# Side-chain requirements for a minibinder against molybdopterin converting factor subunit 1

The target was molybdopterin converting factor subunit 1 from an unclassified Acidocella.

Target sequence: MRANAMQVLYFAWLRERIGKSAEELELPPGITTPAGLIAWLRTRGPGYEAAFIEDAKIRCAIDQEFQPLDATLDGAKEIAFFPPMTGG

Starting binder sequence: PTPEEEERYLRAVAELFKAAREFAREYGERLGVSEERIEEVSREAGDIVVESQGKISIEEIRRIVKEEFAR

In silico complex, binder last:
């Protein structure tokens, strides 16, 4: 049986704050974009909240292609989250 | 950083991230190692690209991937 779950990957200090590098999850109803998913992930615990505190600066790749945070997650099998460029 | 620096960062990371993870998968499949190992090395390759801010060369990341599979 194939699950309709999506793989979520966390890189760099996102991984450290969340405490995992990957997880499989089923998109909650009404969440269709990376921005929506980030908002929901922040409700899951303090590690997620800390990782996504500046959510507008987080970048993502849907099925290994970088996409804006308002892109559709419909049909996606994997989303990866990256921290913003450090420095400045 | 400036918007222009951010765009160059994203473009460099995106191109190299995809290339590095594709190489890790293809190389690991050729070696016949487990899917779990392939995923582990693929994630490590992606992490190196991200932490380098896309400044690592494709040749260097490919060398690292080959060494990781040899461990």
């Amino acid at each position: 049986m194939r699950a309709n779950a999506m793989q979520v990957l966390y890189f760099a200090w996102l991984r450290e704050r969340i405490g995992k590098s990957a997880e499989e999850l089923e998109l909650p109803p009404g969440i269709t974009t990376p921005a929506g998913l980030i908002a929901w992930l922040r409700t899951r615990g303090p590690g997620y909240e800390a990782a996504f505190i500046e959510d507008a600066k987080i970048r993502c790749a849907i099925d290994q292609e970088f996409q804006p945070l308002d892109a559709t997650l419909d049909g996606a099998k994997e989303i990866a989250f990256f921290p913003p460029m450090t420095g400045g | 950083p400036t918007p222009e620096e951010e765009e160059r960062y994203l473009r460099a990371v995106a191109e190299l991230f995809k290339a590095a993870r594709e190489f890790a998968r293809e190389y690991g499949e050729r070696l016949g190692v487990s899917e779990e190992r392939i995923e582990e090395v693929s994630r490590e390759a992606g992490d190196i690209v991200v932490e380098s801010q896309g400044k690592i060369s494709i040749e260097e990341i490919r060398r690292i991937v080959k060494e990781e599979f040899a461990r």

All structures and effects described here were computational predictions, evaluated at the binding interface, and none was measured.

## The rim and the phenylalanine patch

In the Q53->M candidate, the predicted association with the target was far weaker than in the starting design. Q53, in a binder loop, had hydrogen-bonded to target T86. A methionine side chain cannot replace that polar link, which may explain why no reliable binding mode emerged.

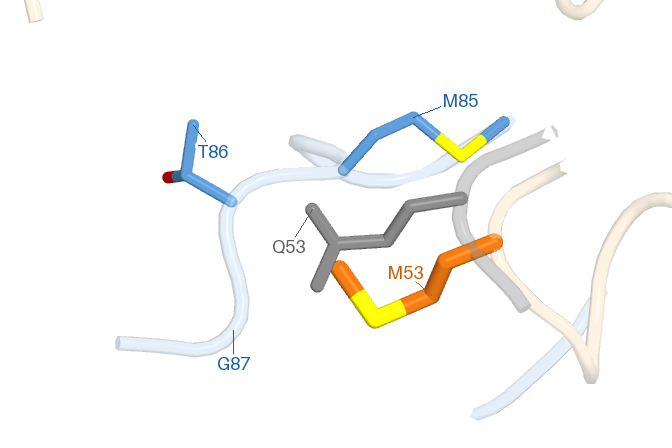
Q53->M beside target M85, T86 and G87, with the old side chain gray, the new one orange and target residues blue. Throughout, dashed lines are the polar contacts of just the one model drawn; the text follows the consensus of the predictions, so the two can differ.

For the R21->N candidate, the interface was predicted to bind about as well as before. The arginine, on binder helix 1, had formed a salt bridge with target E78, whereas the shorter, neutral asparagine made no consistent contact. The bridge therefore seemed dispensable, although R21 was retained.

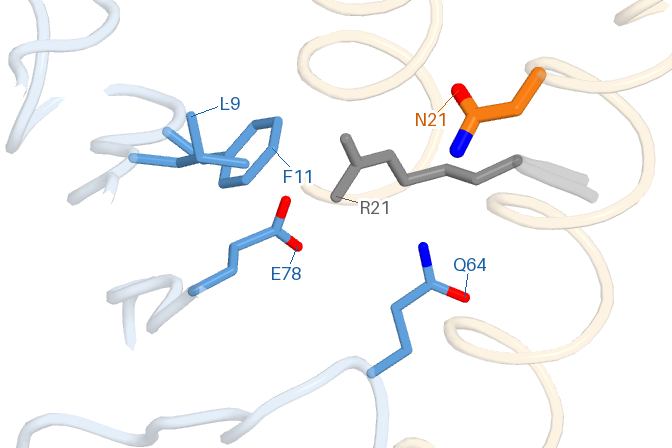
R21->N with target L9, F11, Q64 and E78.

Relative to the working design, still the starting sequence, A14->D weakened the predicted interaction. The helix 1 alanine had rested against target F66, and the aspartate variant could not be placed with confidence. A carboxylate was probably unwelcome beside that aromatic ring and the acidic target E65.

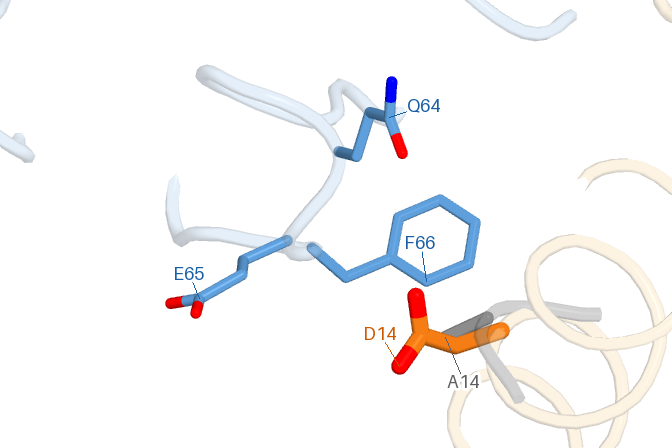
A14->D with target Q64, E65 and F66.

F17->L probably made little difference to predicted binding. The helix 1 phenylalanine had contacted target F11 and F82, while the smaller leucine reached only F11. A new contact between binder R43 and target S21 may have offset the loss. F17 stayed in place.

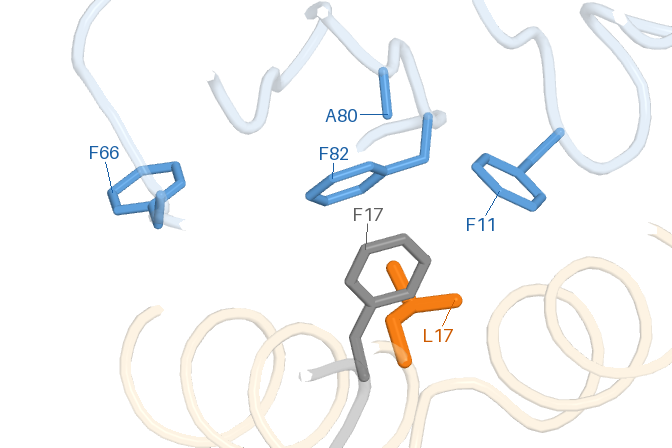
F17->L with target F11, F66 and F82.

In the V50->M candidate, modelled binding was far weaker than in the working design, and no dependable pose was found. The valine, on binder helix 2, had fitted against target F11, F82 and P83. Methionine is also hydrophobic, so its greater length was the likelier problem.

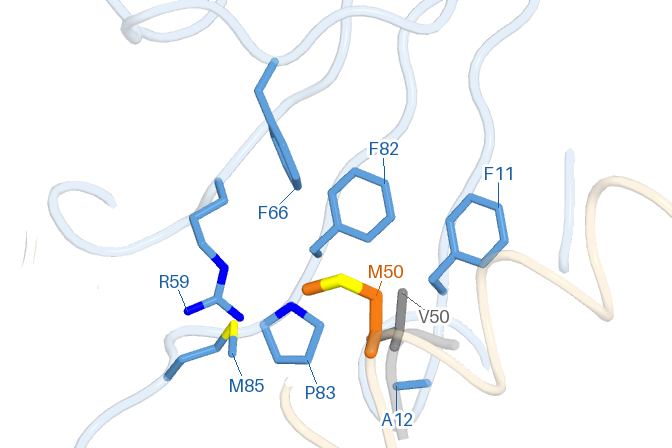
V50->M with target F11, F82 and P83.

## Helix 1 along target F66 and M85

For the A14->L candidate, the interface was predicted to bind better, and this became the working design. Where alanine had touched only target F66, leucine also reached A61 and F82, apparently filling spare hydrophobic space. Elsewhere, binder F17 gained contact with target L9 and binder R43 with S21, while binder V13 lost F66.

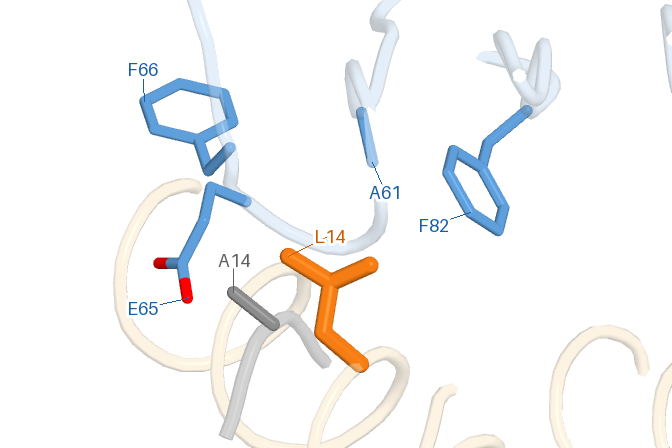
A14->L with target A61, F66 and F82.

Relative to the new working design, L14->Y made the predicted interaction much weaker. Leucine's packing against target A61, F66 and F82 gave way to an uncertain pose. Taken with alanine and aspartate, this suggested a site suited to a medium-sized aliphatic group, with too little room for a rigid phenolic ring.

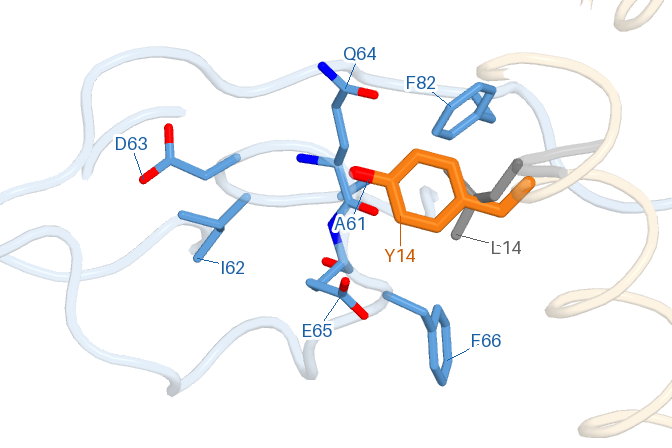
L14->Y, laid onto the earlier design's pose, with target A61, F66 and F82.

E5->L probably impaired binding severely, as the prediction no longer settled on a credible complex. The glutamate, early in helix 1, had lain against target M85. Leucine might seem a natural partner for methionine, and the contacts did not explain the result.

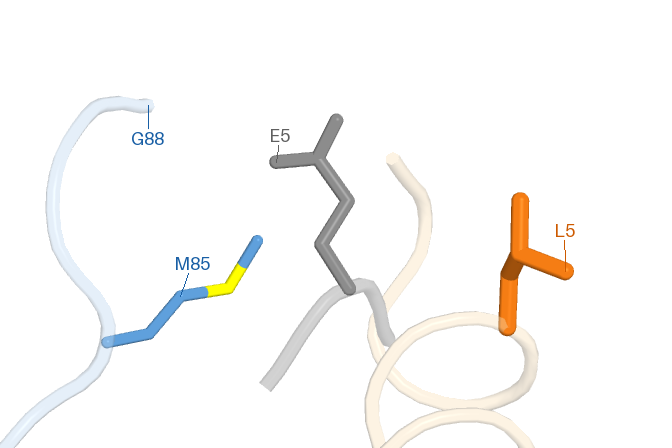
E5->L, laid onto the earlier design's pose, with target M85 and G88.

In the L10->W candidate, the computed association was weaker than in the working design. The helix 1 leucine had contacted target R59 and F66. Tryptophan kept F66 and reached F82, P83 and M85, but the binder shifted. Binder E7 replaced E6 in the salt bridge to target R59, while binder V13 lost target F82 and binder R43 lost its hydrogen bond to S21. The bulky ring seemed to gain its contacts at the expense of the overall fit.

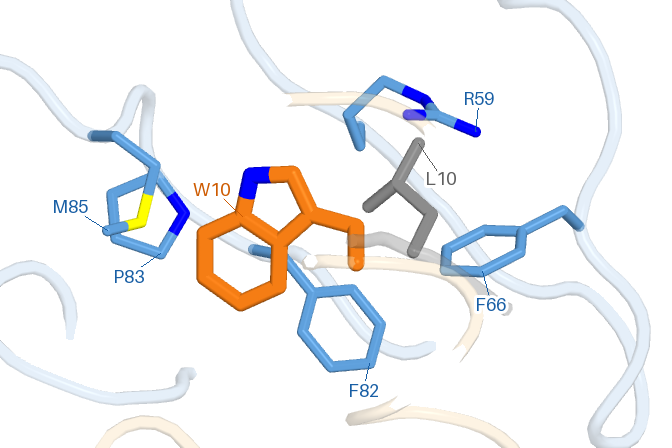
L10->W with target R59, F66, F82, P83 and M85.

## Helix 2 around target F11 and R15

For the R43->H candidate, the predicted interface bound essentially no differently. The helix 2 arginine had packed against target S21 and A22 and hydrogen-bonded to S21. Histidine lay against L9, F11 and S21 and bonded to the S21 backbone. The two sets of contacts appeared comparable, and R43 was kept.

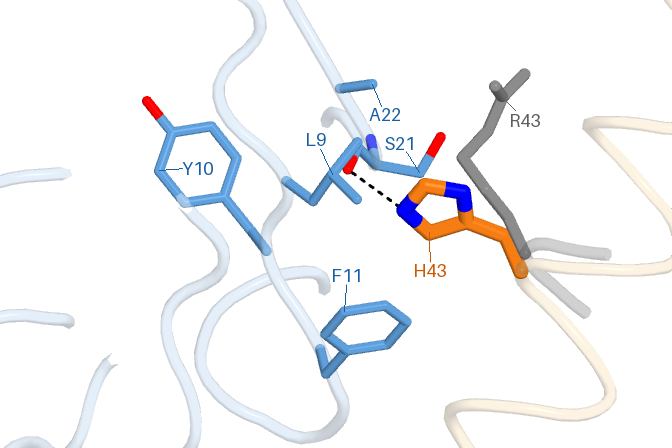
R43->H with target L9, F11, S21 and A22.

Relative to the working design, G46->M strengthened the predicted interaction and was carried forward. Glycine had only grazed target F11, whereas methionine packed against the ring, plausibly filling a gap and also steadying helix 2. Binder D47, E51 and Q53 gained contacts with target F11, A12 and the T86 backbone, respectively, although binder L14, F17 and R43 each lost some packing.

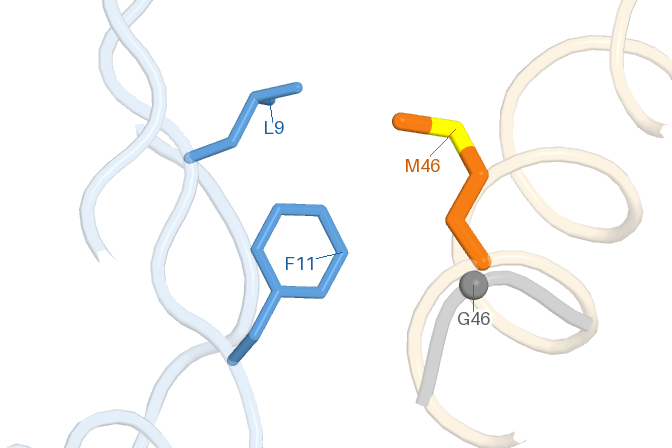
G46->M with target L9 and F11.

E6->R/Y9->A/V50->L probably impaired binding greatly, leaving no trustworthy predicted pose. Binder E6 had formed a salt bridge with target R59, which arginine would tend to repel. Binder Y9 had hydrogen-bonded to the target P83 backbone and covered P84 and M85, roles an alanine side chain could hardly fill. Leucine added bulk where binder V50 had met target F11 and F82. Each was a plausible cause, but their effects could not be separated.

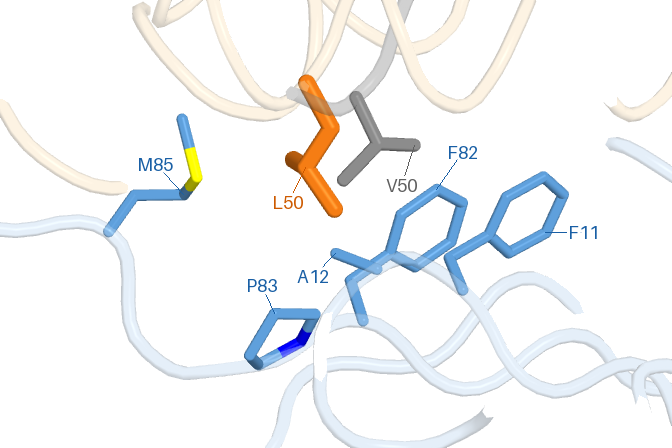
V50->L with target F11, A12, F82 and P83.

In the D47->N candidate, predicted binding was stronger than in the working design, which it replaced. The helix 2 asparagine preserved aspartate's packing on target F11 and R15 and its hydrogen bond to the A12 backbone, but gave up the salt bridge to R15. That target arginine also lost binder E51 as a partner and paired with binder E44. A neutral amide may have been easier to bury beside F11, with the charge pairing supplied nearby.

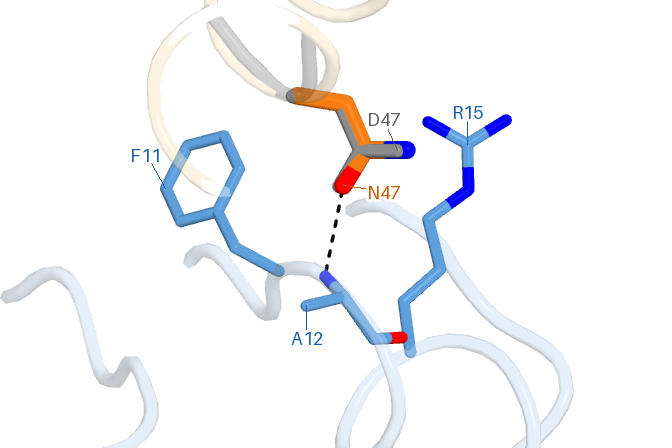
D47->N with target F11, A12 and R15.

## The hydrophobic center and its margins

For the F17->L candidate, now built on a design carrying L14, M46 and N47, the interface was predicted to bind worse. Phenylalanine had contacted target F11, whereas leucine touched F82 instead. Binder P1 and E5 also lost their contacts with target G88 and M85, and binder Y9 its hydrogen bond to P83. Since the same mutation had been tolerated earlier, the value of the ring apparently depended on the surrounding residues.

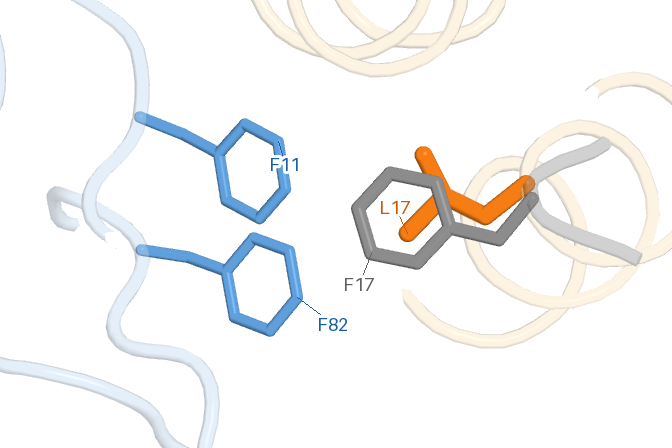
F17->L with target F11 and F82.

Relative to the working design, L14->M/E15->R/E51->L made the predicted interaction stronger, and all three mutations were adopted. Binder M14 added target A61 to the Q64, E65 and F66 contacts that leucine had by then made, consistent with a flexible aliphatic chain suiting this site. Binder position 15 had no persistent target contact with either side chain. Binder L51 kept glutamate's packing on target A12 while removing a negative charge near target E16. Binder E6 also gained a hydrogen bond to the target M85 backbone, and binder R21 reached target Q64. Better packing and reduced repulsion were both plausible, but no single mutation could be credited.

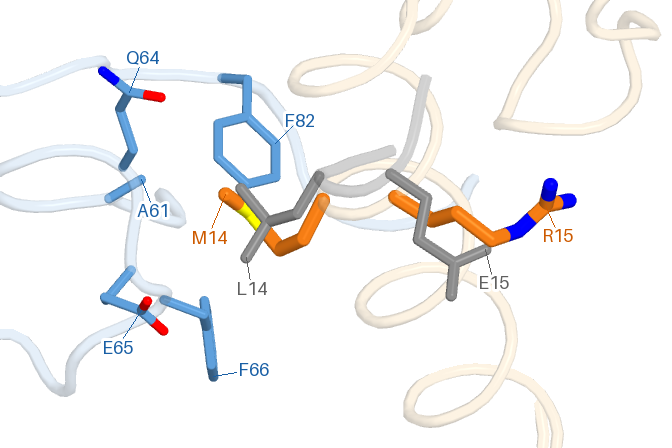
L14->M/E15->R with target A61, Q64, E65 and F66.

M46->G probably impaired predicted binding to a large degree. The reversion left binder position 46 scarcely in reach of target F11, and binder M14 lost target E65. New contacts elsewhere, including a salt bridge between binder K18 and target E65, did not compensate. This supported the earlier inference that covering F11 mattered.

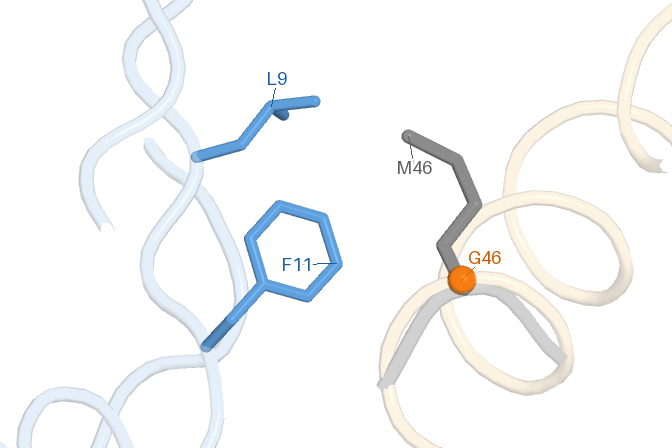
M46->G with target L9 and F11.

In the P1->M candidate, the modelled association was weaker than in the working design. The binder's N-terminal proline had touched target M85 and G88, while methionine kept only M85. Binder E5 and E6 also lost their links to M85, suggesting that the rigid proline had helped seat the start of helix 1.

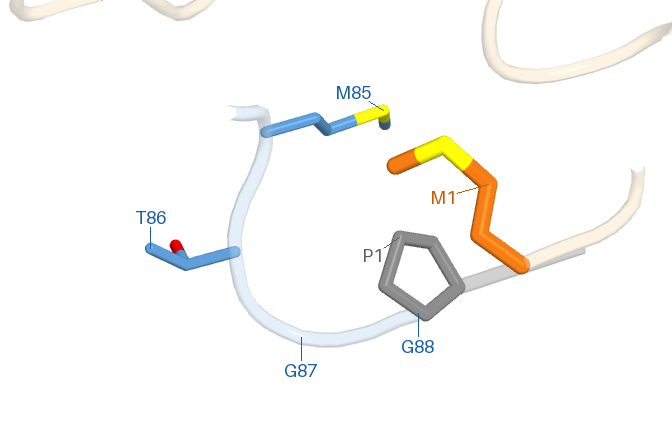
P1->M with target M85, T86, G87 and G88.

For the L51->M candidate, the interface was predicted to bind much as before, and L51 was retained. Both helix 2 side chains rested on target A12, and binder Y9 gained contact with target F82 without evident benefit. Either uncharged, hydrophobic residue seemed adequate here.

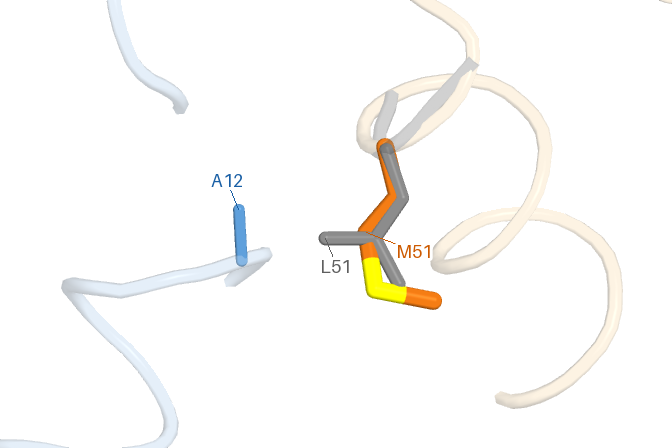
L51->M with target A12.

## What the target asked of a binder

The best design carried A14->M/E15->R/G46->M/D47->N/E51->L. It had a confidently modelled interface and was predicted to bind far better than the starting design.

Final binder sequence: PTPEEEERYLRAVMRLFKAAREFAREYGERLGVSEERIEEVSREAMNIVVLSQGKISIEEIRRIVKEEFAR

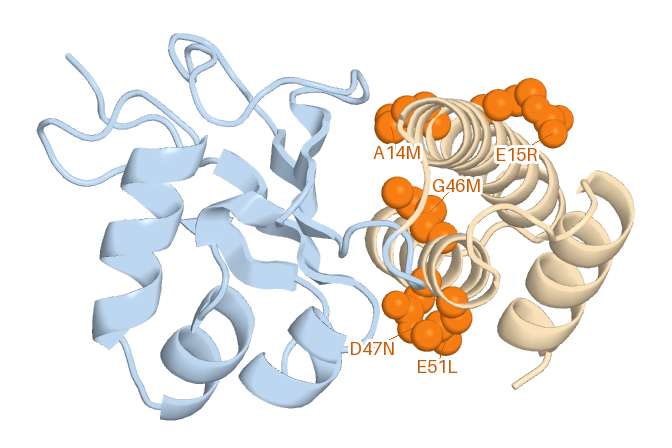
The whole final complex, with the target pale blue, the binder pale orange and side chains that differ from the start shown as orange spheres.

The predictions favored closely fitted hydrophobic cover over target F11, F66 and F82. On the binder, this meant leucine at position 10, leucine or methionine at 14, methionine at 46 and a compact valine at 50. Phenylalanine was the safer choice at 17.

Around that center, they favored a neutral hydrogen-bonding amide at binder position 47, facing the target A12 backbone, and glutamine at 53, facing target T86. Binder P1 and E5 were best preserved beside target M85, as apparently were E6 and Y9, although these two were changed only as part of a group. Binder positions 21 and 43 each tolerated another polar residue, and 51 accepted leucine or methionine.

The predictions disfavored oversized side chains at binder positions 10, 14 and 50, a negative charge at 14, a bare glycine at 46, and the hydrophobic replacements tried at 1, 5 and 53. Overall, they favored filling the gaps over the target's aromatic rings without crowding them, above simply adding contacts or keeping every salt bridge.